Minibinder mutations against a ComEA repeat protein

The target is the competence protein ComEA helix-hairpin-helix repeat protein from Ilyobacter.

Target sequence: MSENRKFLLLILLILGIFAGEKLYKNFNTEKNKKESKYELTVTRNAYKDKNKPLDINKATVDTMLKNGINLRYAEGIDEYREITGGFQNIEELRRIKGIGAKTLEKISGKVKVYEKAKRNKLYINEASDKILLYFGFTKKEIKKIRKKQKENFKINSNIEFRELLDDERYYYFKDFVQYERY

Starting binder sequence: SLPEETQERIEAPAARVPPEDRGNVLLVGRIAAQAGEDYRYGDPSPETEARAERAFERFKALLELNFTIRPRQ

The two are predicted to dock like this:
Amino acid sequence: MSENRKFLLLILLILGIFAGEKLYKNFNTEKNKKESKYELTVTRNAYKDKNKPLDINKATVDTMLKNGINLRYAEGIDEYREITGGFQNIEELRRIKGIGAKTLEKISGKVKVYEKAKRNKLYINEASDKILLYFGFTKKEIKKIRKKQKENFKINSNIEFRELLDDERYYYFKDFVQYERY
Amino acid sequence: SLPEETQERIEAPAARVPPEDRGNVLLVGRIAAQAGEDYRYGDPSPETEARAERAFERFKALLELNFTIRPRQ
């Protein structure tokens, strides 16, 4: 049997199991529960209580999913790490679209920053608004950056960049901001 | 888009999951069903096969975390 046919049979089997009499009846009707040899229960407590927090900078999307993190958040975490180099603290989760204060609280019980990530270089003249938000710029700071880029074609130096920010913000960003790609 | 029957087959088990996990089950289920339809009705390329397999294994794993099938005592 070819690998394509084995894979197709696997898909049909799994779909059949969910749409099949045994699994579907257990999910959809309490009447079938009474007449069935089998019953469905939710068994989640022991699993969650025994797991230590995942390393947010290393856990795969699949591992995060298996540990109860919604797939969209897991994918956002993976993308954030790829772009920025990874998390330096757990509050950076809020930089990801769809992750607000309540979602952060929920996820932070499942993941932890074990080792602070080193920031990737940020090529500020090539970066989208999404990328600038990921590196920690505010919307107000991004507007200043875009205004300077429109006026001067691009930001050319630390001097020009410093003019756009408060001193504390400038000194934070200057360590990883680049103006040209070499 | 997914057929109505396929959507019902995903929504029915999701309704029995605790509310805090229901959204994840719905999302993963719809992705798996769509990947299966794309492979079934498209060309079975290595890319479409891999995507469908990954989506399906995720859905299966998520359901197994939420449900146990037991014989009646």
């Amino acid at each position: 049997m070819s690998e394509n046919r084995k894979f197709l049979l696997l898909i049909l089997l799994i779909l059949g199991i969910f749409a099949g009499e045994k699994l579907y009846k257990n999910f959809n009707t309490e009447k079938n529960k009474k007449e069935s040899k089998y019953e469905l229960t939710v068994t989640r407590n022991a699993y969650k209580d025994k797991n230590k927090p995942l390393d947010i900078n290393k856990a795969t999307v699949d591992t995060m999913l298996k540990n109860g993190i919604n797939l969209r958040y897991a994918e956002g975490i993976d993308e954030y790490r790829e772009i920025t180099g990874g998390f330096q603290n757990i509050e950076e989760l809020r930089r990801i679209k769809g992750i607000g204060a309540k979602t952060l609280e929920k996820i932070s019980g499942k993941v932890k920053v074990y080792e602070k990530a080193k920031r990737n270089k940020l090529y500020i003249n090539e970066a989208s608004d999404k990328i600038l938000l990921y590196f920690g710029f505010t919307k107000k700071e991004i507007k200043k950056i875009r205004k300077k880029q429109k006026e001067n074609f691009k930001i050319n130096s630390n001097i020009e960049f410093r003019e756009l920010l408060d001193d504390e913000r400038y000194y934070y960003f200057k360590d990883f901001v680049q103006y040209e790609r070499y | 888009s997914l057929p109505e029957e396929t959507q019902e087959r995903i929504e029915a088990p999701a309704a029995r999951v605790p509310p805090e996990d229901r959204g994840n089950v719905l999302l993963v289920g719809r992705i798996a069903a769509q990947a299966g339809e794309d492979y079934r009705y498209g060309d079975p390329s290595p890319e479409t096969e891999a995507r469908a397999e990954r989506a399906f294994e995720r859905f299966k794993a998520l359901l197994e975390l939420n449900f146990t099938i037991r014989p009646r005592q």

All structures and binding effects here are computed rather than measured, so they may be mistaken.

1. What happens when the binder takes two mutations, arginine 16 to alanine and glutamate 57 to aspartate? Predicted binding is about the same, and the starting design remains the parent sequence. In the first helix, position 16 trades packing against target Phe27 for a backbone hydrogen bond to target Arg44 as the binder shifts. Neither acid at position 57, in the third helix, holds a steady contact.

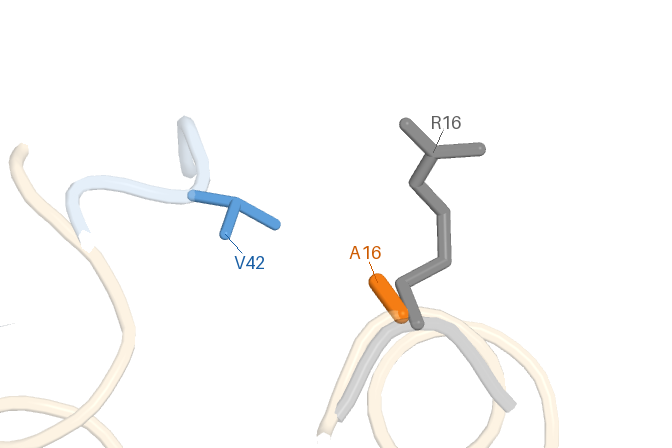
Arginine 16 (gray, overlaid on the new pose) to alanine (orange), with target Val42 (blue). The close-ups each come from a single predicted structure, whose polar contacts are dashed; some don't hold up in repeat predictions, and the text doesn't count them.

2. How does phenylalanine 67 to serine, in the binder's strand, fare? It ranks worse and is dropped. Phe67 lies against Leu40 and Val42 on the target's strand, and the variant cannot be placed with confidence. A small polar side chain probably cannot cover these hydrophobic residues as the ring does.

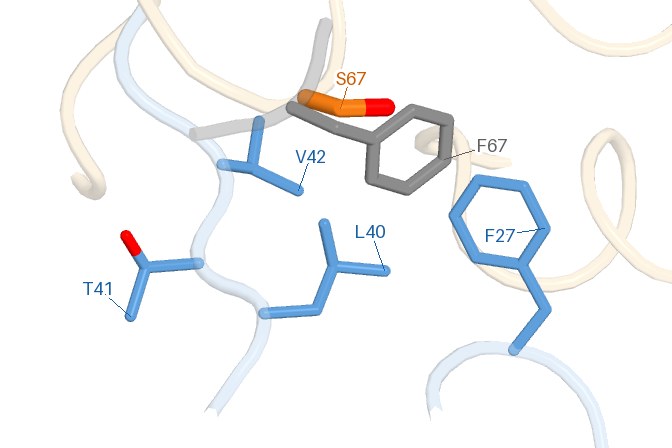
Phenylalanine 67 to serine, overlaid on the parent pose, with target Phe27, Leu40, Thr41 and Val42.

3. What follows from glutamate 57 to serine with leucine 65 to arginine, both in the third helix? Computed binding goes up, and both mutations enter the parent sequence. Ser57 hydrogen-bonds to target Asp62, an acid that glutamate is unlikely to suit. Arg65 keeps the leucine's contact with target Lys66 and adds Gly68. The pose moves, and binder Arg58 loses its salt bridge to target Asp62. Either mutation could supply the net gain.

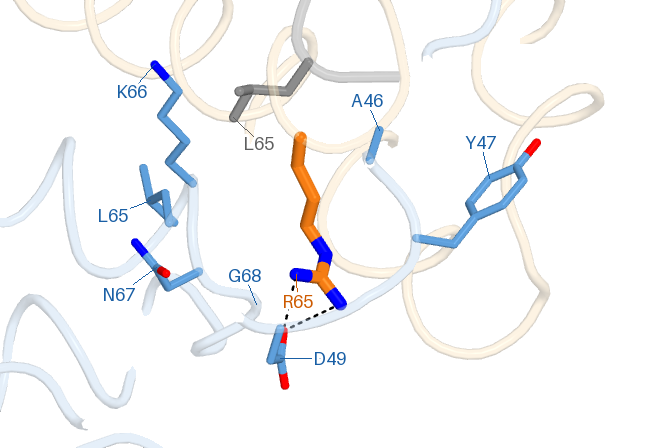
Leucine 65 to arginine, with target Lys66, Asn67 and Gly68.

4. Where do glutamate 49 to asparagine and alanine 61 to glutamate, in the same helix, leave the binder? It comes out far behind in the prediction, with no reliable pose, and neither is kept. Glu49 has no steady target contact, whereas Ala61 sits against target Asp62. Placing a larger, negative side chain beside that acid is a plausible cause, though it is not tested alone.

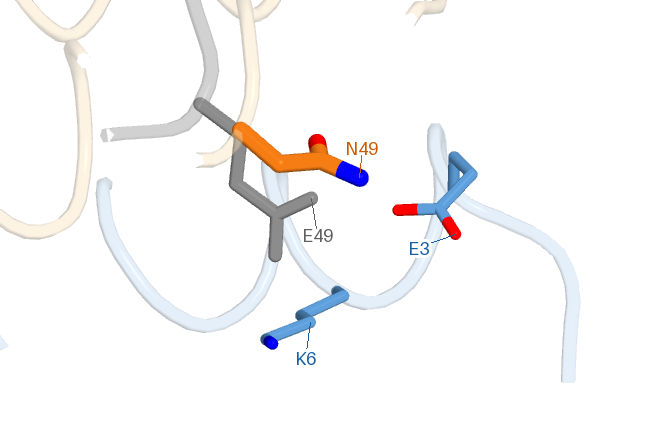
Glutamate 49 to asparagine, overlaid on the parent pose, with target Glu3 and Lys6.

5. What does leucine 62 to valine do in the third helix? Predicted binding is far stronger, and Val62 joins the parent sequence. Leucine only grazes target Leu65, while valine packs against it. In the shifted pose, binder Arg9 gains packing and a hydrogen bond at target Phe18, and binder Ala61 reaches target Lys66. The shorter hydrophobic side chain may let the helix seat more snugly.

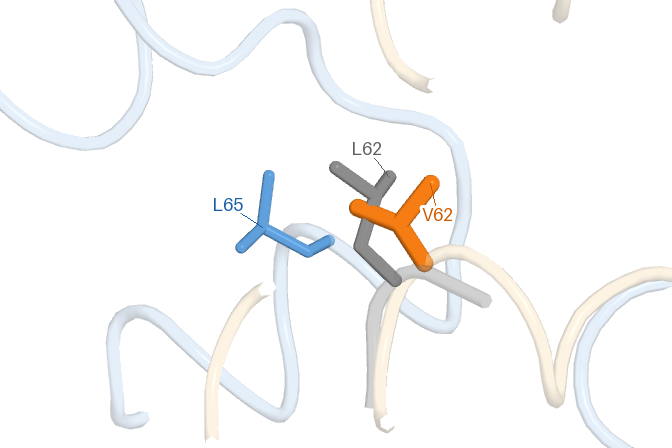
Leucine 62 to valine, with target Leu65.

6. How do asparagine 24 to glutamine and asparagine 66 to phenylalanine compare with the parent sequence? The pair underperforms in silico and is set aside. Asn24, in the second helix, hydrogen-bonds to the target backbone at Ile69 and Leu71; the longer glutamine loses the Ile69 bond. At the end of the third helix, Phe66 preserves backbone pairing with target Thr43 but gives up asparagine's hydrogen bond to target Lys48. Either loss could matter.

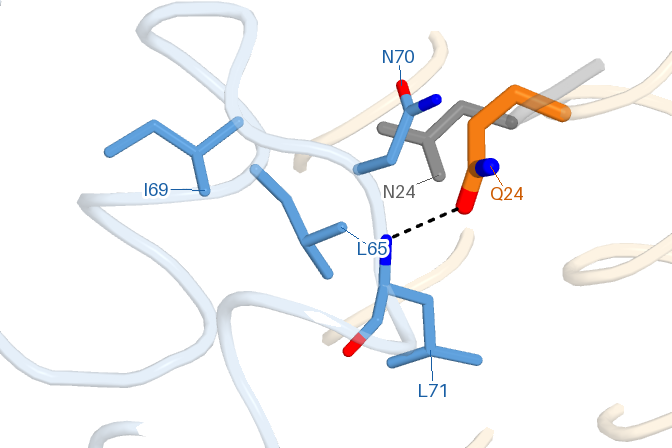
Asparagine 24 to glutamine, with target Leu65, Ile69, Asn70 and Leu71.

7. What is the effect of arginine 9 to lysine together with phenylalanine 67 to asparagine? Computed binding goes down sharply, so the parent sequence stands. From the first helix, Arg9 touches target Ile17 and Phe18 and forms a salt bridge with Glu21; lysine retains only Ile17. Asn67 bonds to target Thr41 through its backbone but loses the ring's packing on Leu40 and Val42. That echoes round 2, although both mutations may contribute.

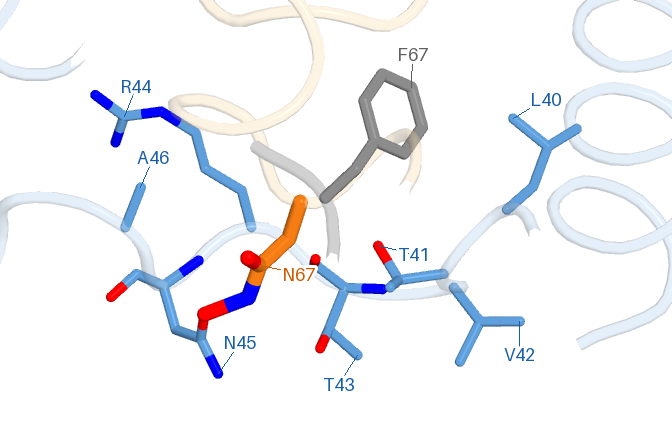
Phenylalanine 67 to asparagine, with target Leu40 through Ala46.

8. What if the mutations are arginine 9 to phenylalanine and isoleucine 69 to serine? The variant ranks far worse, lacks a dependable pose and is discarded. Phenylalanine cannot reproduce arginine's salt bridge to target Glu21 or its hydrogen bond to the Phe18 backbone. In the binder's strand, serine removes the hydrophobic bulk that meets target Ile14, Tyr38 and Leu40. The likely costs cannot be separated.

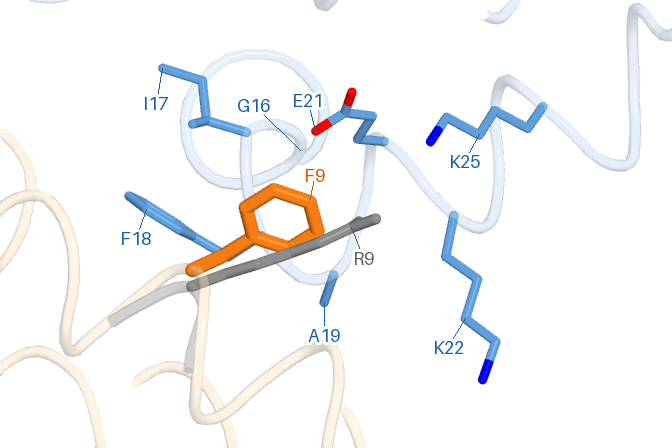
Arginine 9 to phenylalanine, overlaid on the parent pose, with target Ile17, Phe18 and Glu21.

9. How does the binder respond to phenylalanine 59 to leucine plus threonine 68 to glutamine? Predicted binding is much weaker, and neither carries forward. Phe59, in the third helix, rests on target Leu15 and Phe18, while strand residue Thr68 pairs with target Thr41 and hydrogen-bonds to Thr43. The variant's placement is uncertain, but leucine may cover less surface, and glutamine lacks threonine's strand-favoring branch.

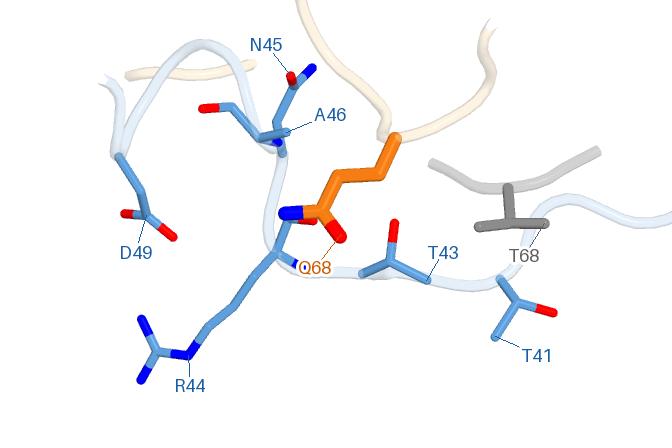
Threonine 68 to glutamine, overlaid on the parent pose, with target Thr41 and Thr43.

10. What comes of glutamate 64 to arginine with isoleucine 69 to proline? They underperform heavily in silico, give no trustworthy pose and are dropped. Glu64, in the third helix, bonds to target Asn45 through its backbone, which arginine could also do. Proline is the likelier cause, since it replaces a well-packed side chain and tends to distort strands, but this round does not isolate it.

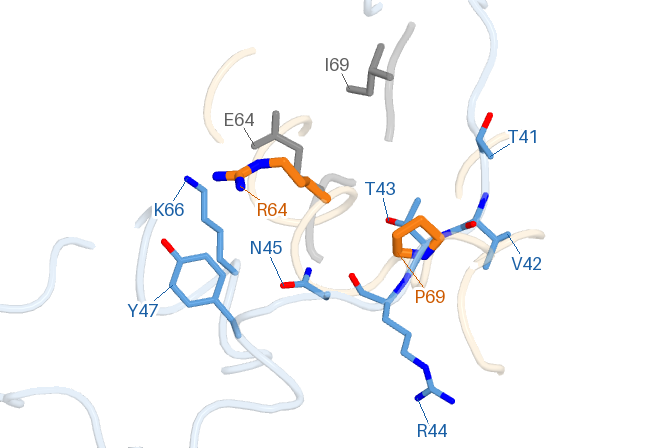
Isoleucine 69 to proline and glutamate 64 to arginine, overlaid on the parent pose, with target Thr41 through Asn45.

11. How do alanine 61 to leucine and arginine 65 to lysine rank? They rank worse, leaving the parent sequence unchanged. Leu61 meets the same target residues as alanine, Asp62 and Lys66. Arg65 reaches target Asn45, Lys48, Lys66, Asn67 and Gly68, whereas lysine keeps only Gly68. Arginine's broader hydrogen-bonding tip may suit this site, though the added bulk at 61 could also be responsible.

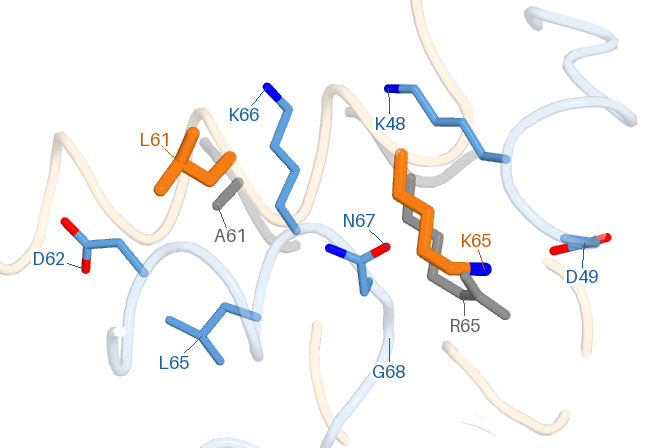
Arginine 65 to lysine and alanine 61 to leucine, with target Asp62, Lys66, Asn67 and Gly68.

12. What do proline 13 to isoleucine and glutamate 64 to glutamine bring? This variant comes out ahead in the prediction and becomes the parent sequence. In the first helix, position 13 keeps target Leu40 and exchanges Phe18 for Ile14. Gln64 lies against target Phe7 in place of the bond to Asn45, and the shifted pose brings binder Thr6 onto target Leu15. A more regular helix and less charge near hydrophobic residues are both possible reasons.

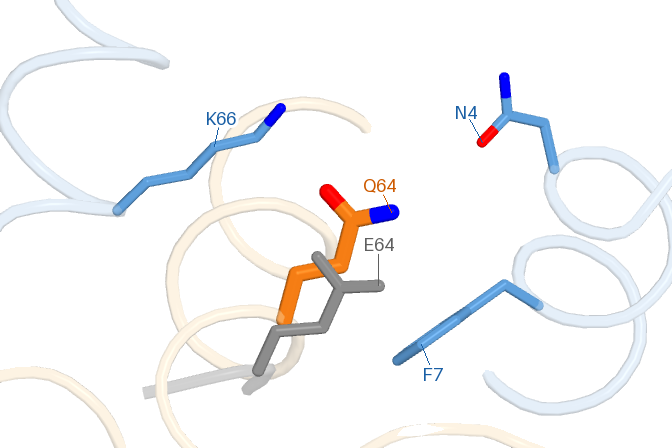
Glutamate 64 to glutamine, with target Asn4, Phe7 and Lys66.

13. What results from valine 28 to glutamine alongside valine 62 to lysine? Computed binding falls steeply, with no well-defined pose, and both valines stay. Val28, in the second helix, contacts target Leu71, and Val62 contacts target Leu65. Polar or charged replacements are probably poor partners for these leucines, though their separate effects are unknown.

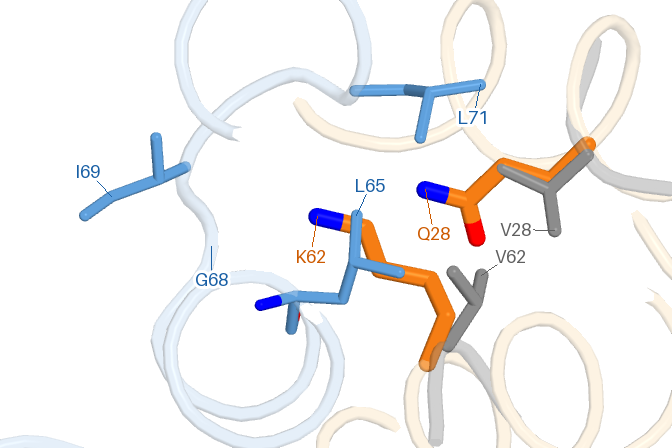
Valine 28 to glutamine and valine 62 to lysine, overlaid on the parent pose, with target Leu65 and Leu71.

14. How does tyrosine 39 to tryptophan, in the second helix, turn out? It ranks far worse and is not kept. Tyr39 leans on target Leu23, and the variant has no convincing placement. The larger ring may not fit, but the contacts alone do not explain so large a drop.

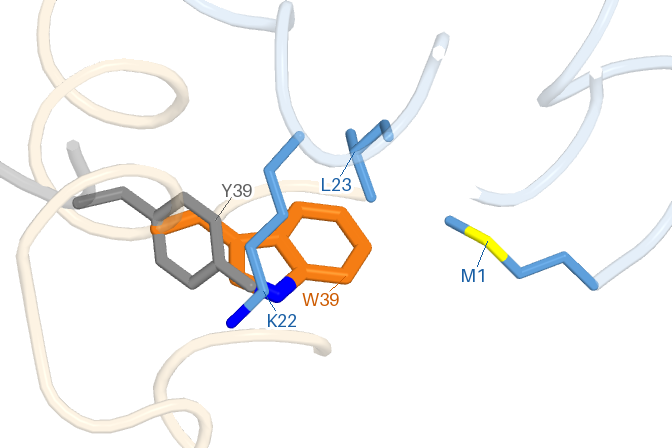
Tyrosine 39 to tryptophan, with target Met1, Lys22 and Leu23.

15. What about isoleucine 31 to valine with phenylalanine 59 to arginine? Predicted binding is far weaker, the pose is unresolved, and the parent sequence is retained. Ile31, in the second helix, only brushes target Leu71, while Phe59 now sits against target Ile11 and Leu15. A charge in that hydrophobic patch seems the likelier problem, although trimming Ile31 may add to it.

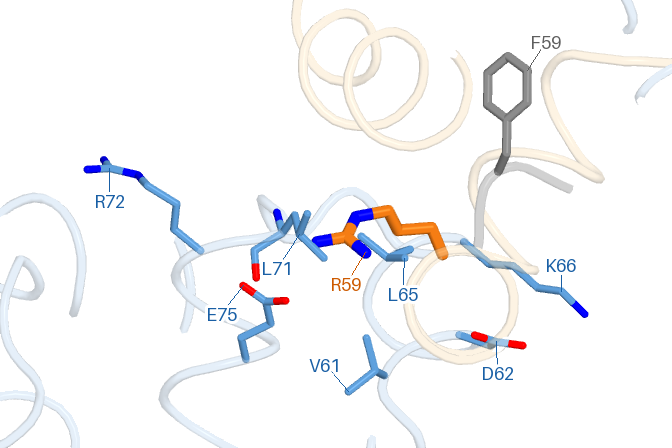
Phenylalanine 59 to arginine, overlaid on the parent pose, with target Val61, Asp62, Leu65 and Leu71.

The best design ranks far better than the start and carries Ile13, Ser57, Val62, Gln64 and Arg65.

Its sequence: SLPEETQERIEAIAARVPPEDRGNVLLVGRIAAQAGEDYRYGDPSPETEARAERAFSRFKAVLQRNFTIRPRQ

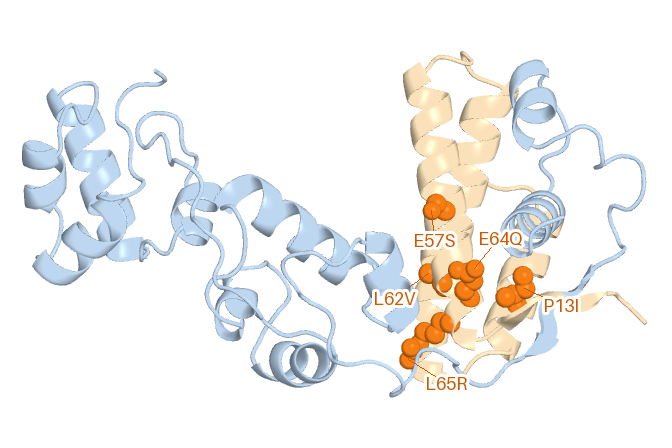
The final complex, with the target pale blue, the binder pale orange and side chains that differ from the start as orange spheres.

The predictions favor a binder whose strand pairs with the target's strand through Thr68 and Arg70 while its helices cover hydrophobic patches. Single mutations give the clearest preferences: compact valine at 62 against target Leu65, a hydrophobic ring at 67 over target Leu40 and Val42, and tyrosine rather than tryptophan at 39.

With less certainty, paired mutations favor hydrophobic side chains at binder positions 13, 28, 59 and 69, a small one at 61, arginine at 9 and 65, and neutral glutamine at 64. Short hydrogen-bonding side chains appear to suit 24, 57, 66 and 68. The predictions argue against polar or charged residues at the hydrophobic contacts, an acid facing target Asp62, and proline at strand position 69.